# Fitting a minibinder to a bacterial response regulator

A phenylalanine juts from a helix of the target, a two-component system response regulator from Campylobacterota. Around it lie leucines, a tyrosine and several charged side chains, and an 88-residue minibinder was modelled against this patch. Every structure and binding effect described here was computed, not measured.

Target sequence: MKRRILLLEDDQLLRETIVDFLEDRYTIIAVANGLEALEAHFNETFDLYLIDINVPQLNGIDFLQYLREKEDRVPAIFISSYNDLETIKKSFRVGADDYLKKPFAIEELDCRIEAVLRRYYAKSHTVEIGNRCQYDLFQRVLLCNGEAIYLPSKVMRLLELLIRNANRCTTNEEIIEALWHPSEEYSIGSIRIYLNTLRKYLGKESIKNVKGEGYILILNR

Starting binder sequence: MPKFSSEFQSLLAKNFGPPLRVVLDMVANVSGSDADKREVRDAIQTFRRIVPNYLKRFPRDNGETEALAAEGKALADYLIELVDAASN

Each mutant was built on the parent sequence, meaning the best design up to that point, and compared with it. Changes always refer to binder residues.

## V22L, Y54F and F58I

V22, in the binder's first helix, rested against target Q57 and L58. Y54, in the second helix, lay on the protruding phenylalanine, target F42, while loop residue F58 grazed target E177. The predicted effect of the three changes was a severe impairment of binding.

L22 added a contact with target L35, F54 stayed on F42, and I58 had no lasting partner. The contacts did not explain the loss, though the larger leucine or the missing tyrosine hydroxyl may have contributed.

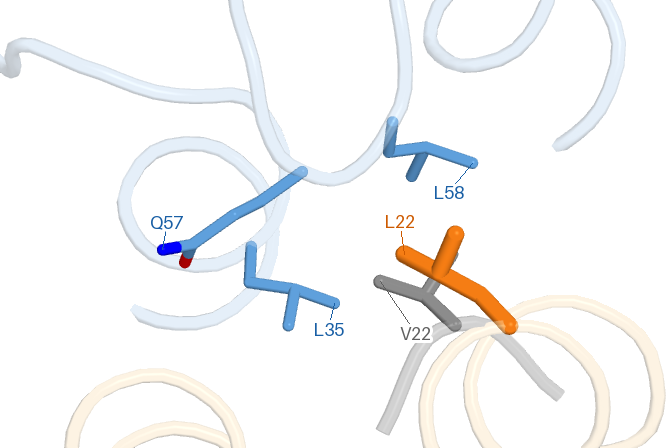
V22L beside target L35, Q57 and L58, with the old side chain gray, the new one orange and target residues blue. Here and below, any dashes link polar atoms that lie close in one sampled model; a bond that most other predictions lack is treated as absent in the text.

## V23T, R49I and F58A

R49, in the second helix, formed a salt bridge with target E39, whereas V23 and F58 only brushed target L35 and E177, respectively. This mutant was expected to bind far less avidly than the parent sequence.

It found no reliable binding position. Isoleucine cannot pair with a carboxylate, making R49I a plausible cause, but the other changes could have shared the blame.

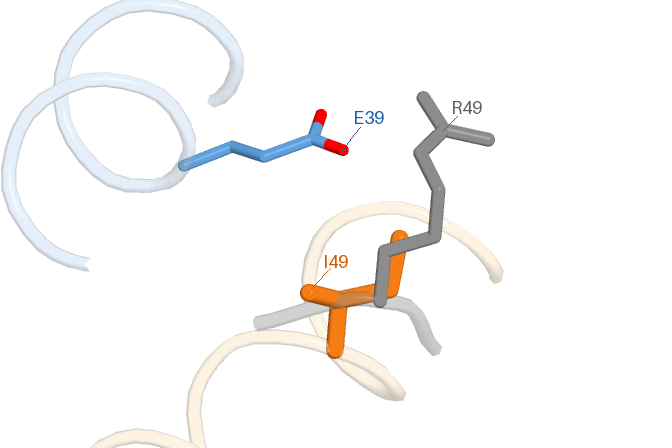
R49I beside target E39.

## Y54Q

The ring of Y54 lay against target F42. In the model, replacing it with glutamine appeared unfavorable to binding.

Q54 still reached F42. A flexible, polar amide probably covered that phenyl ring less well than tyrosine had, so keeping a contact was not the same as keeping its quality.

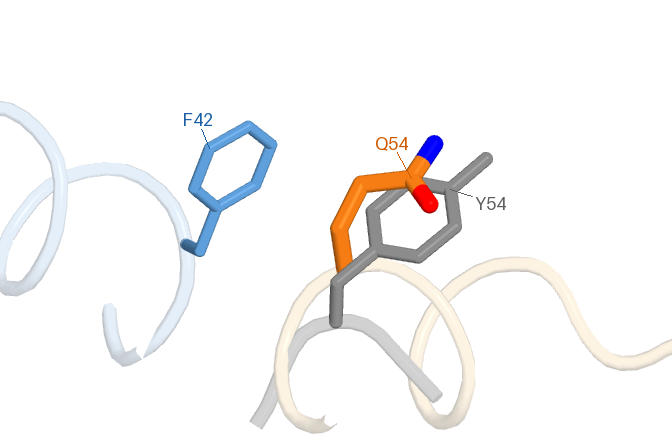
Y54Q beside target F42.

## T46F

T46, in the second helix, nestled among target L35, E36 and E39. The T46F mutant's predicted affinity sank far below that of the parent sequence.

F46 touched target L38 and E39 but left L35 and E36, and binder I50 lost its contact with L38. The ring was probably too bulky for the threonine's place and displaced its neighbor.

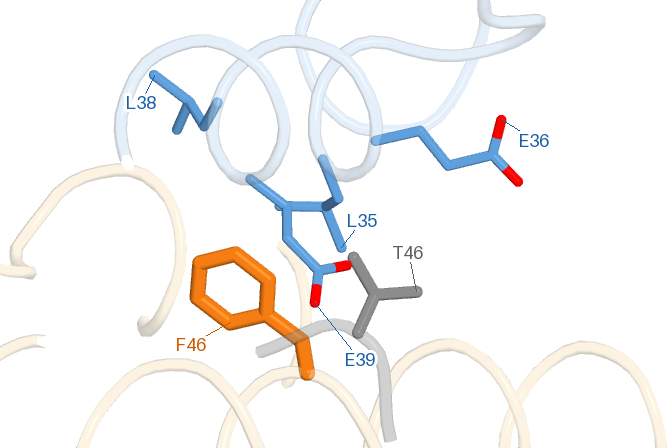
T46F among target L35, E36, L38 and E39.

## F16M

F16, in the first helix, also leaned on target F42. The computed effect of methionine here was an improvement, and F16M entered the parent sequence.

M16 only skimmed target Y66, and binder N15 lost its hydrogen bond to target K70, but binder I50 gained a contact with target L35. The flexible methionine may have let the helices settle more comfortably, a benefit its own contacts would not reveal.

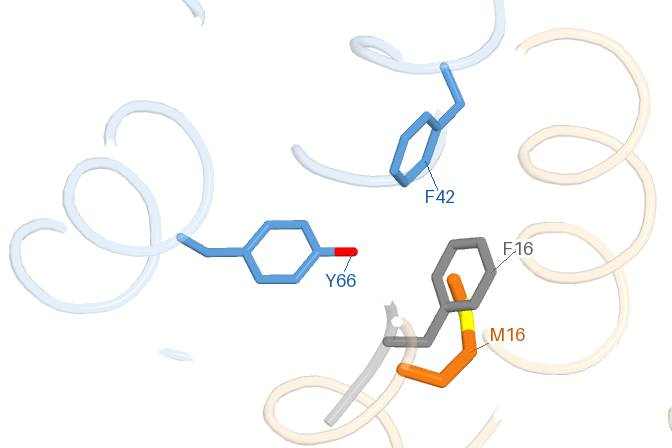
F16M near target F42 and Y66.

## N15D, N53H and G72A

N15 made a backbone hydrogen bond with target Y66. N53, in the second helix, now only brushed target E39, F42 and N43, and G72, in the third, had no steady partner. This mutant was predicted to bind more avidly than the parent sequence, and all three changes were carried forward.

D15 kept the bond to Y66 and formed a salt bridge with target K70. H53 lay against F42 and N43 and hydrogen-bonded to the latter, while binder P19 regained contact with Y66. Charge pairing and a ring able to hydrogen-bond both suited this surface, and A72 may have steadied its helix, but their contributions could not be separated.

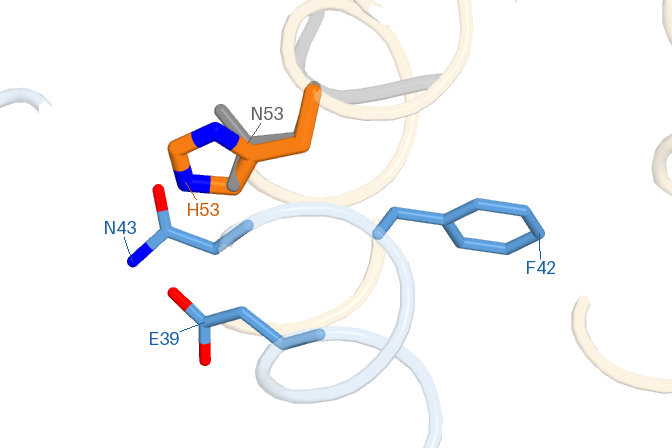
N53H beside target E39, F42 and N43, with the old binder laid onto the new pose.

## Q45R, F58N and S87R

Q45 and S87 made no lasting contact with the target, while F58 now rested on target F42. Together, the changes seemed inconsequential for predicted binding, and none was kept.

None of the new side chains engaged the target, though binder R57 gained a hydrogen bond to the backbone of F42. Either the F58 contact mattered little or its loss was offset.

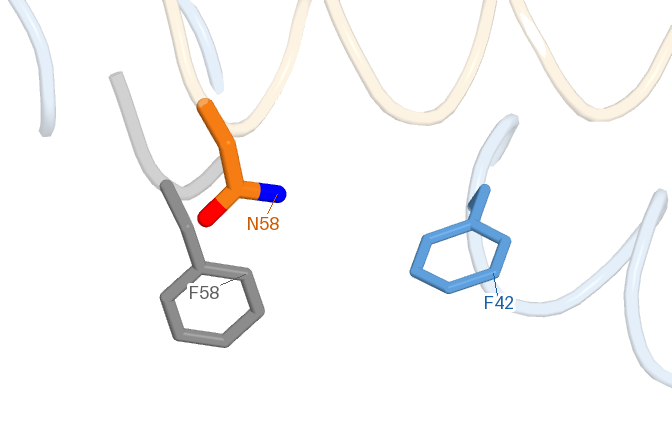
F58N near target F42.

## E39S, R49H and K56F

Binder E39 and K56 made glancing contact with target Q57 and P182, respectively, and R49 held its salt bridge to target E39. The mutant's computed affinity fell below that of the parent sequence.

S39 still grazed Q57, F56 had no steady partner, and H49 scarcely reached target E39. Histidine is shorter than arginine and mostly uncharged, so the broken salt bridge was the likeliest explanation, though it was not tested alone.

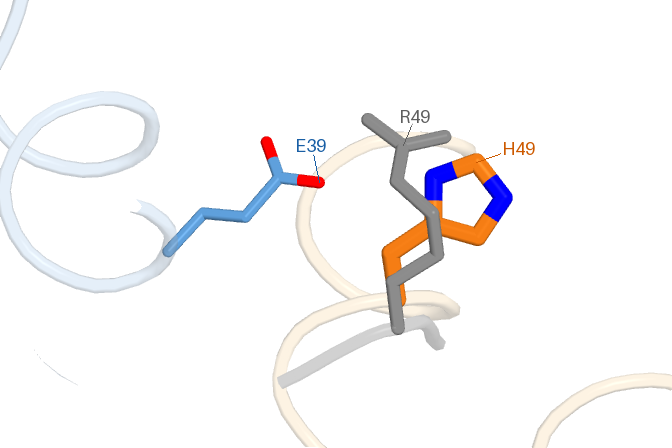
R49H beside target E39.

## P19A, A43T and I50E

P19 sat against target L38 and Y66, and A43 lightly touched target L35 and Q57. I50 was surrounded by target L35, L38, E39 and F42. The forecast for this trio was a severe impairment of binding.

No dependable complex emerged. I50E put a negative charge among greasy side chains and next to a target glutamate, which was probably costly. Losing the proline's packing may have added to the damage.

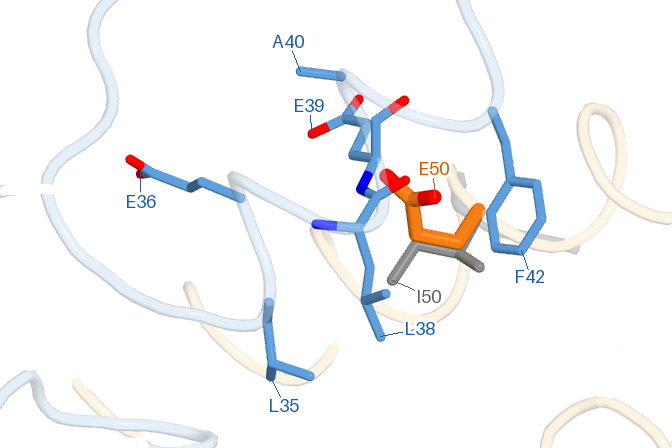
I50E among target L35, L38, E39 and F42.

## K14D, V22L and K56N

K14 and K56 grazed target K70 and P182, respectively, while V22 fitted against target L35, Q57 and L58. This mutant was expected to bind much less avidly than the parent sequence.

D14 still brushed K70 and N56 had no lasting partner. L22 kept the valine's neighbors, but binder I50 lost target L35. Both mutants containing V22L had fared badly, suggesting crowding by leucine, although neither isolated it.

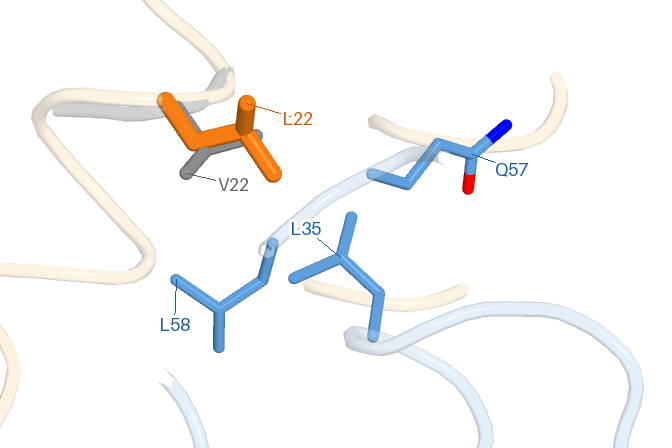
V22L beside target L35, Q57 and L58, with the old binder laid onto the new pose.

## M26R, I50Y and Y54V

M26 lay on target Q57, I50 filled the space by target L35, L38, E39 and F42, and Y54 touched target F42 and K70. The combination appeared highly unfavorable to predicted binding.

The binder's placement became uncertain. Tyrosine may have overfilled position 50 while valine removed the ring at 54, and the new charge at 26 was another possible burden.

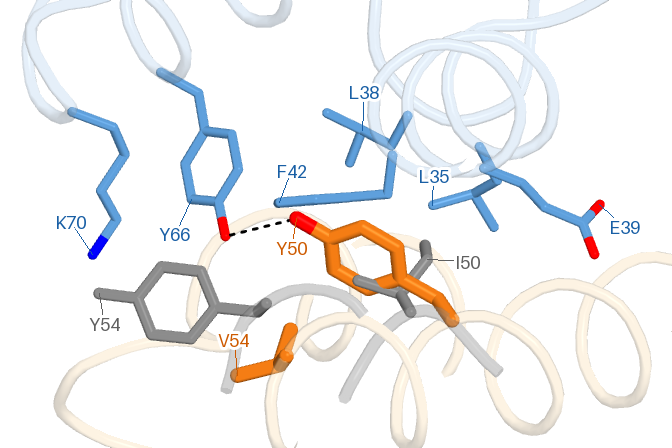
I50Y and Y54V near target L35, L38, E39, F42, Y66 and K70.

## I44V

I44, in the second helix, had no steady contact with the target. The I44V mutant's predicted affinity stayed about level with the parent sequence, which was retained.

V44 also stayed clear of the target, and the helix apparently tolerated the loss of a methyl group.

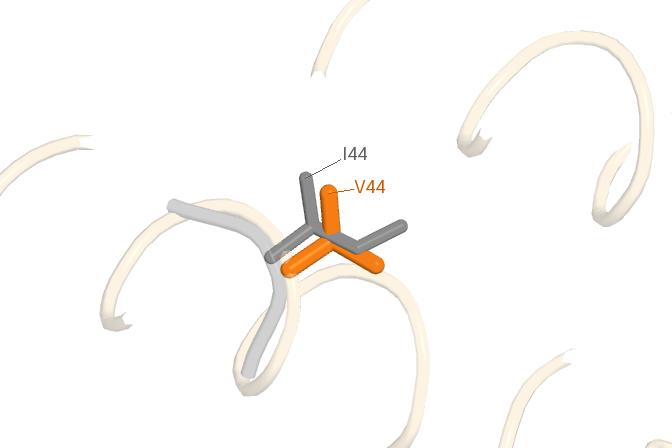
I44V, with no target residue close enough to be drawn.

## S33D

S33 sat in a binder loop with no lasting target partner. The computed effect of aspartate here was a wash, and it was not adopted.

D33 found no partner either, so its charge presumably had little to attract or repel on the target.

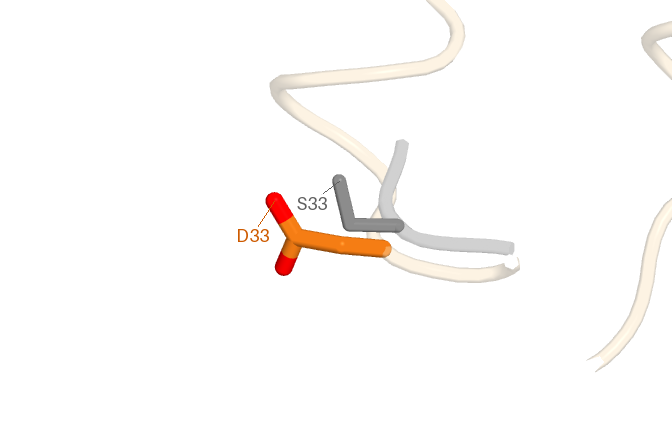
S33D, with no target residue close enough to be drawn.

## A43I, Y54W and R57T

A43 skimmed target L35 and Q57, and Y54 lay on target F42 and K70. R57 rested on F42, hydrogen-bonded to the backbone of target H41 and E44, and formed a salt bridge with target E177. This mutant was predicted to bind far less avidly than the parent sequence.

No convincing binding position was found. Threonine has neither arginine's reach nor its charge, and the added bulk at 43 and 54 may also have interfered.

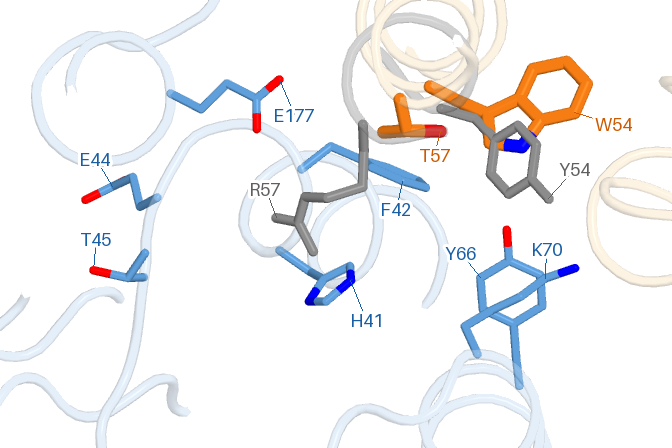
R57T and Y54W near target H41, F42, E44, Y66, K70 and E177.

## K14E

K14, in the first helix, made only fleeting contact with target K70. Reversing its charge seemed inconsequential for predicted binding, and the change was not kept.

E14 made a backbone hydrogen bond with K70 but no salt bridge, while binder T46 lost target E36 and binder I50 lost target L35. These shifts may have cancelled out.

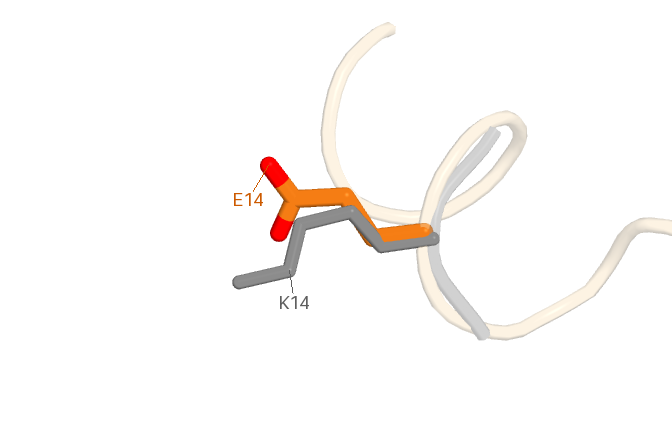
K14E, with the old binder laid onto the new pose and no target residue close enough to be drawn.

## What this target wants from a binder

The best design carried N15D, F16M, N53H and G72A. It was predicted to bind better than the starting binder, with a confidently modelled interface.

Final binder sequence: MPKFSSEFQSLLAKDMGPPLRVVLDMVANVSGSDADKREVRDAIQTFRRIVPHYLKRFPRDNGETEALAAEAKALADYLIELVDAASN

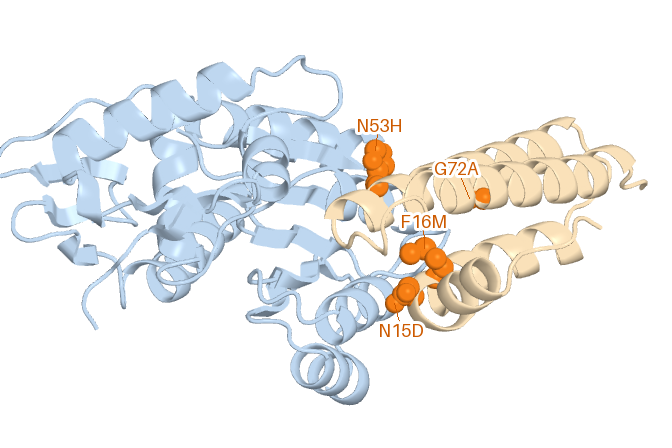
The final complex, with the target pale blue, the binder pale orange and side chains that differ from the start as orange spheres.

The predictions favored a snug, largely nonpolar center. Binder I50, Y54 and H53 gathered around target F42, with I50 also reaching L35 and L38. Tyrosine suited position 54 better than glutamine, and methionine suited 16 better than phenylalanine. Compact side chains lined the rest: P18 and P19 on target Y66, V22 by target L35, Q57 and L58, and T46 by target L35, E36 and E39. Binder M26 extended the contact with Q57.

At the rim, the favored design paired opposite charges: binder D15 with target K70, R49 with target E39, and R57 with target E177. Changes at binder 14, 33 and 44 could be tolerated but brought no predicted gain.

The predictions argued directly against a bulky ring at 46. From combined changes, and so less certainly, they also discouraged leucine at 22, charge or extra bulk at 50, other replacements for Y54, and giving up the arginine at 49 or 57.